Mutating a nanobody against a sunflower MATH/TRAF domain-containing protein

The target was a MATH/TRAF domain-containing protein from Helianthus annuus.

Target sequence, possibly a single domain of the protein: MVEYEQPIPHCVVYFNLKRDVCASLSPSGMVKSEAFNLGSHRDHWFCLVARCNTDCFGLYLGMLDDDQRPLSVRFAFEYEFAAMSKRTNEFVSRRKGLCTFSYKWAIGIHNMFAIPWTSFIGEDSVYFVDGVLHLRAELTQLS

Starting nanobody, numbered sequentially rather than by an antibody scheme: EVQLVESGGGLVQAGGSLRLSCVASGITIEDYLLAWYRQPPGNERDWVATISFMGTSYADSVKGRFTVSRDNAKNTLYLQMNSLEPEDTATYYCWDQDNEIWGQGTLVTVSS

Co-folded model of the target and the binder:
Amino acid sequence: MVEYEQPIPHCVVYFNLKRDVCASLSPSGMVKSEAFNLGSHRDHWFCLVARCNTDCFGLYLGMLDDDQRPLSVRFAFEYEFAAMSKRTNEFVSRRKGLCTFSYKWAIGIHNMFAIPWTSFIGEDSVYFVDGVLHLRAELTQLS
Amino acid sequence: EVQLVESGGGLVQAGGSLRLSCVASGITIEDYLLAWYRQPPGNERDWVATISFMGTSYADSVKGRFTVSRDNAKNTLYLQMNSLEPEDTATYYCWDQDNEIWGQGTLVTVSS
């Protein structure tokens, strides 16, 4: 008997933020994307979270906690966070990883761009293309 | 270099309380996603509690008995464990999701 694996569920989420919205996050604010489902686990909602950490820009994938339900299923996935750079005029990968959600949790990168906040938000920043930060999360469910 | 050092484990009687500490260096814990895990003898490492800017979450087995918190001035994560049961016997680990760094662990033994 030969069994073929189903195509792994895959989604690409875009999250675009104007510079003034990003600036308003200082010193410790955050902003969430629209909610979305991930793969075949349609009973859970996720969002991206952009946050001003102490001195840098962080990007996270968070599971929305809407009713304190216990998790009965593990979510295993690969993820990639990327941002558009005007230097290359393309999305540049900033973090790739593997994660499992078996409980309400967030995953992400504390200092996505590896520069201080002041450099990130500055007028010479390569991450604002026509005043907009373009973020992309690419998510592939593994199980 | 990021390091997490747990302490506060020991022997305690059932029904007792214990507070674990996880001192961080190389990160500002206020900005990070931190969790407690535990590994009972002869078993896999299980999630216990999470704290982040998104709030706190607890495993069902510890809900109402354990409280995770942090002291940003001391750069320290805490786990307050009340109403301890023998089944809570484990090595407790602090975990930093962002850097994927584990502490060395602290042993908690709950006797009948």

All structures and binding outcomes described here were computed predictions, and none was measured in an experiment.

In trial 1, F53L+M54R in CDR2 made predicted affinity fall sharply. The binder's F53 had rested against target residues M30, R51 and Y60, while M54 only grazed the target. The variant had no reliable pose. Leucine may have covered that patch less well than an aromatic ring, or the new arginine may have been repelled by the target's K32 and R51. The starting nanobody remained the parent sequence.

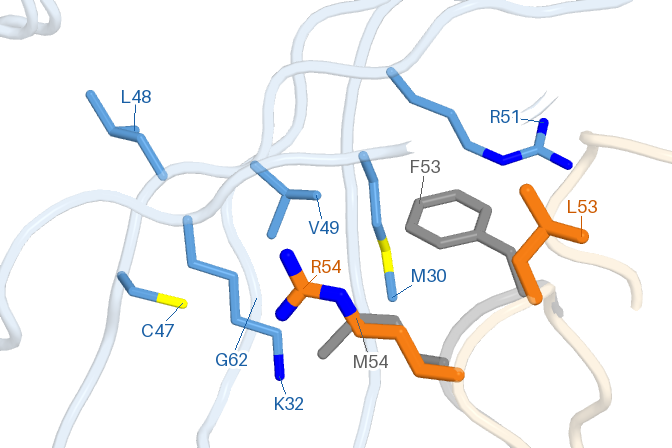
F53L+M54R overlaid on the parent pose near target M30, K32, V49 and R51, with old side chains gray, new ones orange and target residues blue. Throughout, dashed lines are the polar contacts of just the one model drawn; some don't hold up in repeat predictions, and the text doesn't count them.

Trial 2, S57F+Q97N, gave a poorer predicted binder and was set aside. In CDR3, Q97 had lain against target W105 and I107 and hydrogen-bonded to the backbone of G108. The shorter asparagine scarcely reached that strand, and the binder's D98 lost its salt bridge to target R95. In CDR2, F57 gained contact with target W105, but this apparently did not offset the other changes.

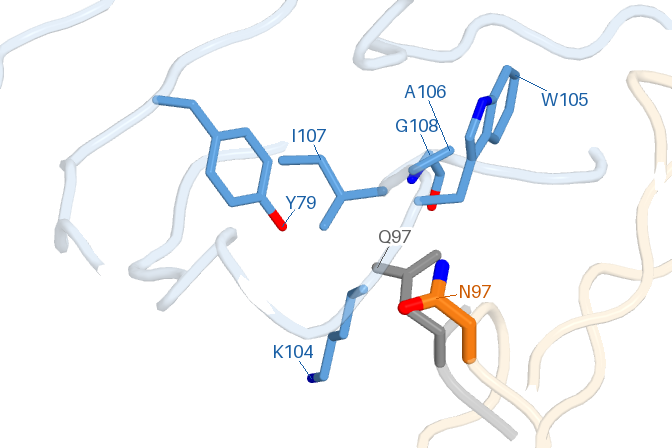
Q97N beside target W105, A106, I107 and G108.

Trial 3 combined D31H+Y32H+Q97E, which was predicted to be severely damaging. In the parent's CDR1, D31 formed a salt bridge with target R51 and a hydrogen bond with T54, while Y32 leaned on and hydrogen-bonded to target H110. Q97E added a charge where a neutral amide had met the target's backbone. The variant could not be placed with confidence, leaving the cause unresolved.

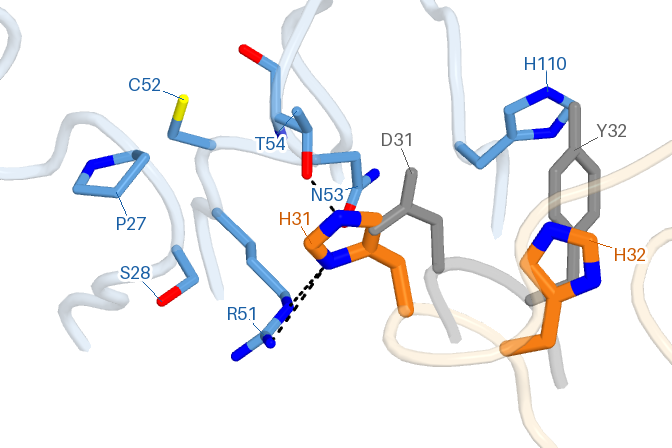
D31H+Y32H with target R51, N53, T54 and H110.

With L33S+L34Y+F53L in trial 4, predicted binding was greatly reduced. L33 in CDR1 had nestled among target Y60, W105, A106 and I107, whereas its neighbor L34 was peripheral. No dependable complex emerged. A small polar serine at 33 and the loss of the ring at 53 plausibly removed too much hydrophobic contact around target Y60.

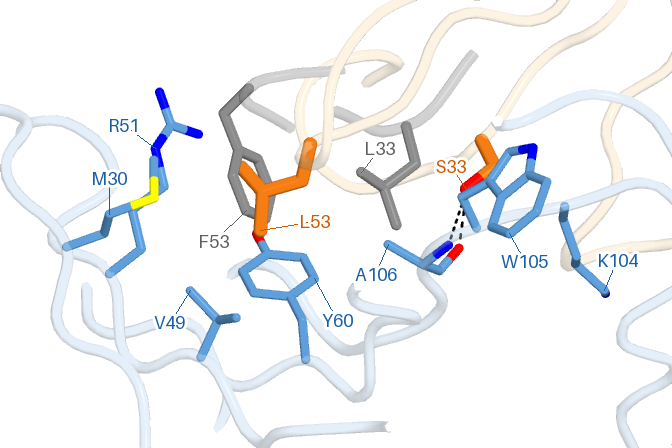
L33S+F53L with target M30, R51, Y60, W105 and A106.

The mutations of trial 5, L33I+Q97Y, were predicted to be tolerated, with essentially no change, so the parent sequence was retained. I33 still met target Y60 and A106 but no longer W105 or I107, and Y97 found no stable partner. The contacts did not explain why these losses cost so little, but they suggested that the hydrogen bond from the binder's Q97 was not indispensable.

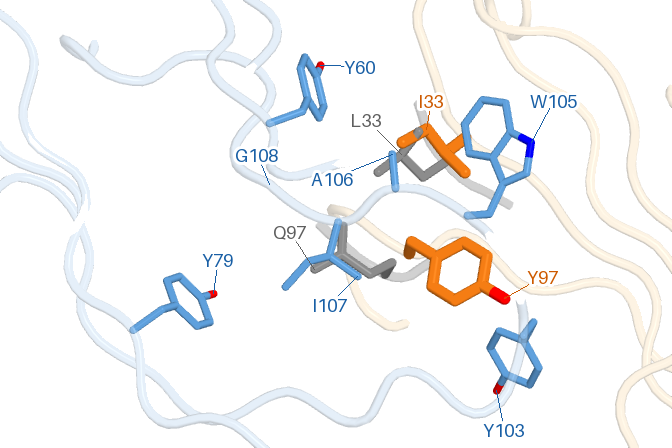
L33I+Q97Y near target Y60, W105, A106 and I107.

Predicted affinity fell steeply in trial 6 with D31E+Y32L+L33K, and the binding mode became uncertain. Glutamate preserved the charge that had paired with target R51, but leucine removed the ring facing target H110. Lysine brought a charge to the largely hydrophobic patch around target W105 and I107, where burying it would probably be costly.

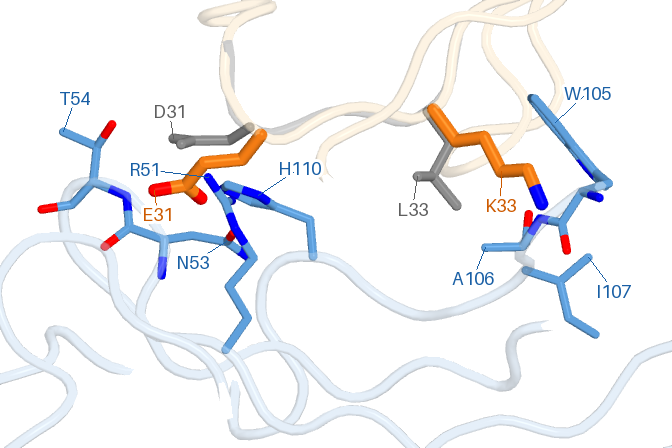
D31E+L33K overlaid on the parent pose, with target R51, T54, W105 and I107.

Trial 7, D31H+L33W+Q97L, was predicted to impair binding heavily. It removed the acid opposite target R51, put a much bulkier residue by target Y60 and A106, and replaced the amide that had bonded to target G108. Crowding by tryptophan was one possible cause, although there was no trustworthy pose in which to check it.

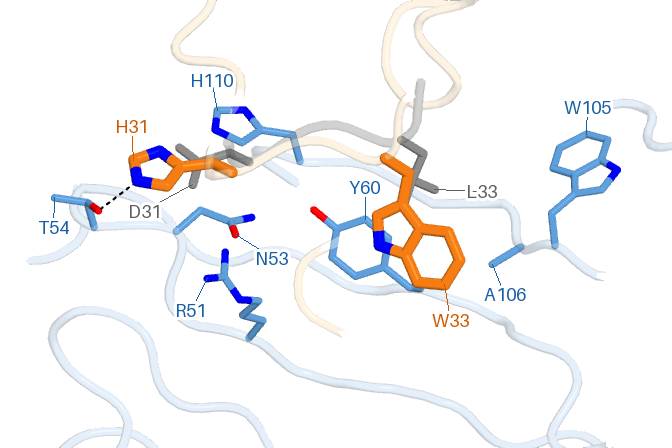
D31H+L33W among target R51, N53, Y60 and W105.

Y32I+F53Y, in trial 8, produced a far poorer predicted binder with no settled pose. Branched isoleucine may have been a poor substitute for the flat ring against target H110. Tyrosine kept the ring at 53 but added a hydroxyl, which would need both room and a polar partner among target M30, R51 and Y60. Either mutation could have been responsible.

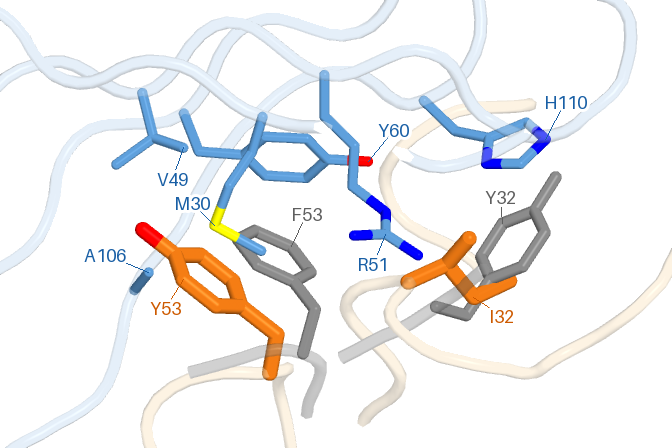
Y32I+F53Y with target M30, R51, Y60 and H110.

Trial 9 shortened CDR1 side chains with E30T+D31G+L33V, and predicted binding was reduced. T30 lost a faint contact with target R51, G31 gave up the salt bridge to R51 and the hydrogen bond to T54, and V33 held on to target A106 alone. The nanobody shifted, and its D98 lost both the salt bridge to target R95 and its packing against I109. Trimming CDR1 thus seemed to unsettle CDR3 as well.

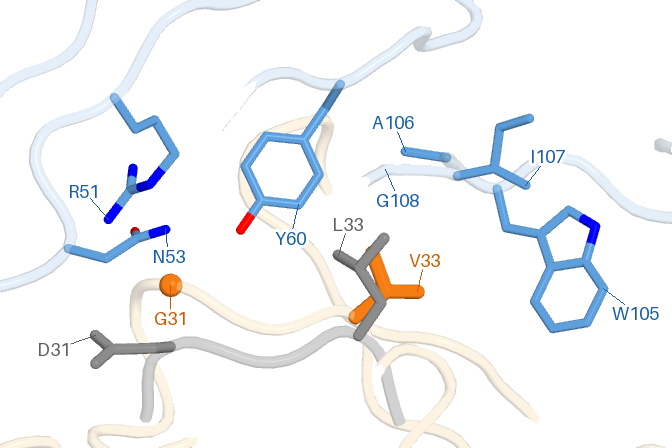
D31G+L33V near target R51, N53, Y60 and A106.

In trial 10, Y32L+L34F+Q97I was predicted to be highly damaging. The parent's Y32 and Q97 had engaged target H110 and the strand around I107, while L34 only brushed target W105. The new contacts could not be established. All three replacements were nonpolar, which suggested that hydrophobicity without a suitable shape was not enough here.

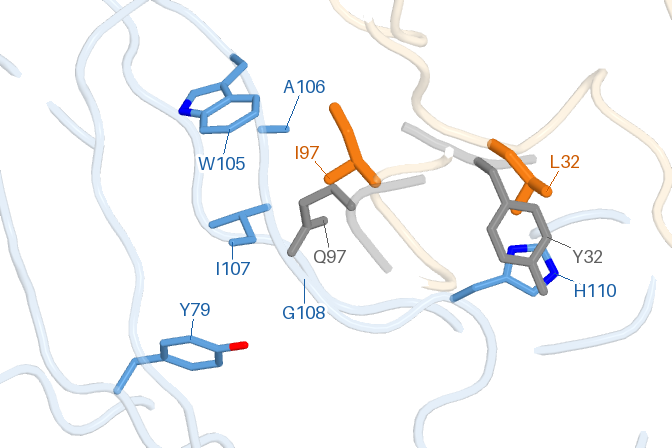
Y32L+Q97I with target W105, I107, G108 and H110.

Trial 11 paired Y32L+F53L, and predicted affinity again fell a long way, leaving no credible pose. Both mutations exchanged a ring for leucine, one opposite target H110 and the other opposite target M30, R51 and Y60. At least one of these sites probably preferred a broad, flat side chain. The parent sequence was still the starting nanobody.

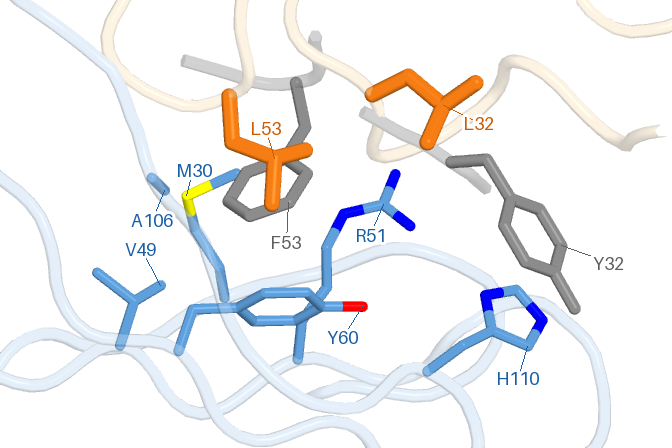
Y32L+F53L beside target M30, R51, Y60 and H110.

Trial 12, D31H+D98E+E100Q, was predicted to improve binding and became the parent sequence. H31 gave up the salt bridge to target R51 and the contact with H110, but kept N53 and T54 and added a hydrogen bond from its backbone to target Y60. In CDR3, the longer E98 retained the salt bridge to target R95 and exchanged a hydrogen bond to the I109 backbone for an additional one to H110. Q100 just reached target L98, and the binder's L33 lost contact with target Y60. The new hydrogen bonds may have outweighed the losses, but no mutation could be credited alone.

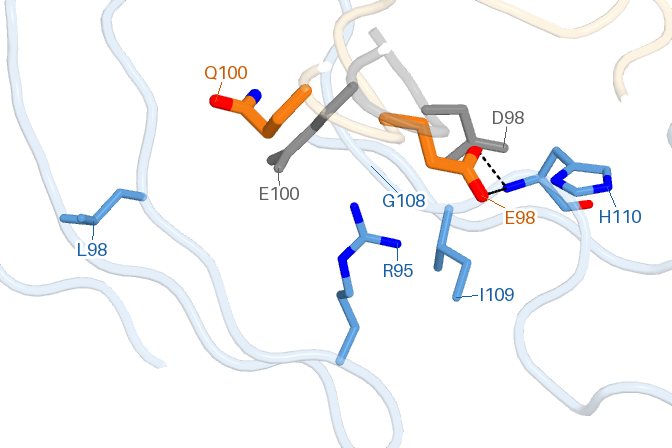
D98E+E100Q with target R95, L98, I109 and H110.

Applied to this new parent in trial 13, A59T+E98M greatly reduced predicted binding and was dropped. A59 in CDR2 had made no lasting contact, whereas E98 had linked target R95, I109 and H110. Methionine could not reproduce the carboxylate's polar interactions, making it the likelier cause, although the variant yielded no reliable structure to support this.

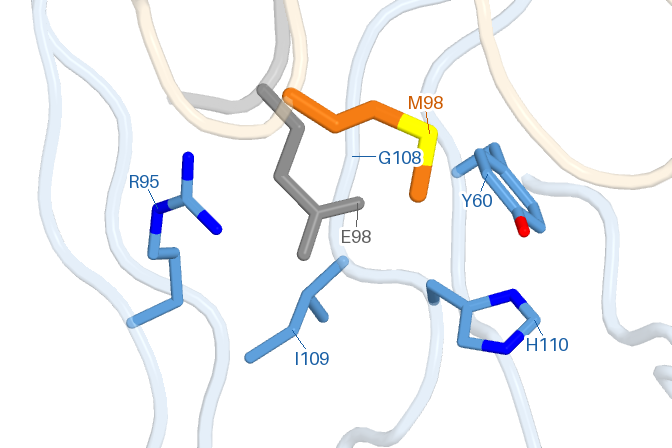
E98M near target R95, I109 and H110.

Trial 14 introduced Y32H+S52T, and predicted affinity rose, so both mutations joined the parent sequence. H32 kept a ring against target H110 without tyrosine's hydrogen bond, and position 52 in CDR2 had no consistent contact before or after. Elsewhere, the binder's E30 gained a salt bridge to target R51 and its M54 settled against target V49, while H31 lost its hydrogen bond to target T54. The benefit may therefore have been indirect, arising from small adjustments of the loops.

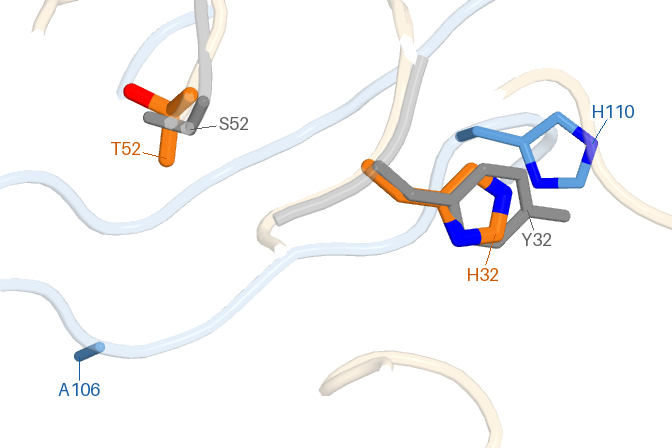
Y32H+S52T with target A106 and H110.

In trial 15, F53Y+Q97R+E98A gave a much poorer predicted binder, which lacked a convincing pose and was not kept. F53 had been lying against target M30, V49, R51 and Y60, and Q97 against target I107. Alanine removed the side chain that had hydrogen-bonded to target H110. Losing that acid while adding arginine also made CDR3 more positive near target R95, which may have been unfavorable.

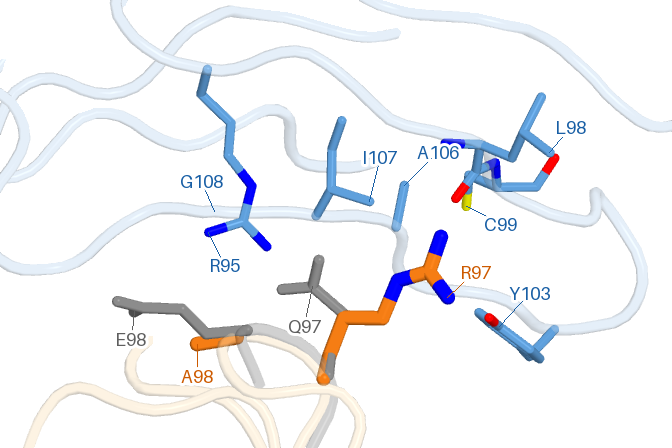
Q97R+E98A overlaid on the parent pose, with target R95, A106, I107 and G108.

The best design was that of trial 14, carrying D31H+Y32H+S52T+D98E+E100Q. It was a far better predicted binder than the starting nanobody, although confidence in its modelled interface was only moderate.

Final sequence: EVQLVESGGGLVQAGGSLRLSCVASGITIEHHLLAWYRQPPGNERDWVATITFMGTSYADSVKGRFTVSRDNAKNTLYLQMNSLEPEDTATYYCWDQENQIWGQGTLVTVSS

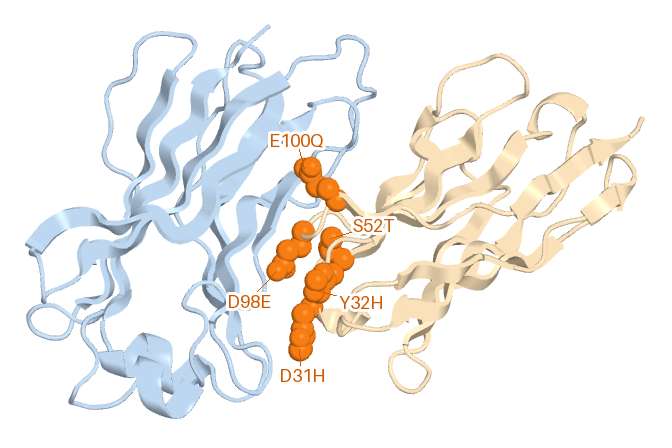
The whole final complex, with the target pale blue, the binder pale orange and side chains that differ from the start as orange spheres.

Overall, the predictions favored a binder with hydrophobic contacts flanked by polar ones. Phenylalanine suited position 53, against target M30, V49, R51 and Y60, and a medium-sized aliphatic residue suited position 33, by target A106. The binder's Y37 and W47 supported the interface at target Y103, as did T50 at W105, M54 at V49 and S57 at K104. The favored polar features were an acid within reach of target R51, finally supplied by E30, histidine at 31, a ring at 32 facing target H110, and glutamate at 98 beside target R95, I109 and H110. Glutamine at 97 bonded to the target's backbone, though tyrosine was tolerated alongside L33I.

The predictions disfavored variants with an aliphatic residue at 32, a small, charged or very bulky one at 33, leucine or tyrosine at 53, or no acid at 98. A charge at 97 was also suspect, particularly since both companions of Q97E in trial 3 ended up in the best design. Because every trial changed several residues, these preferences remained inferences from combinations.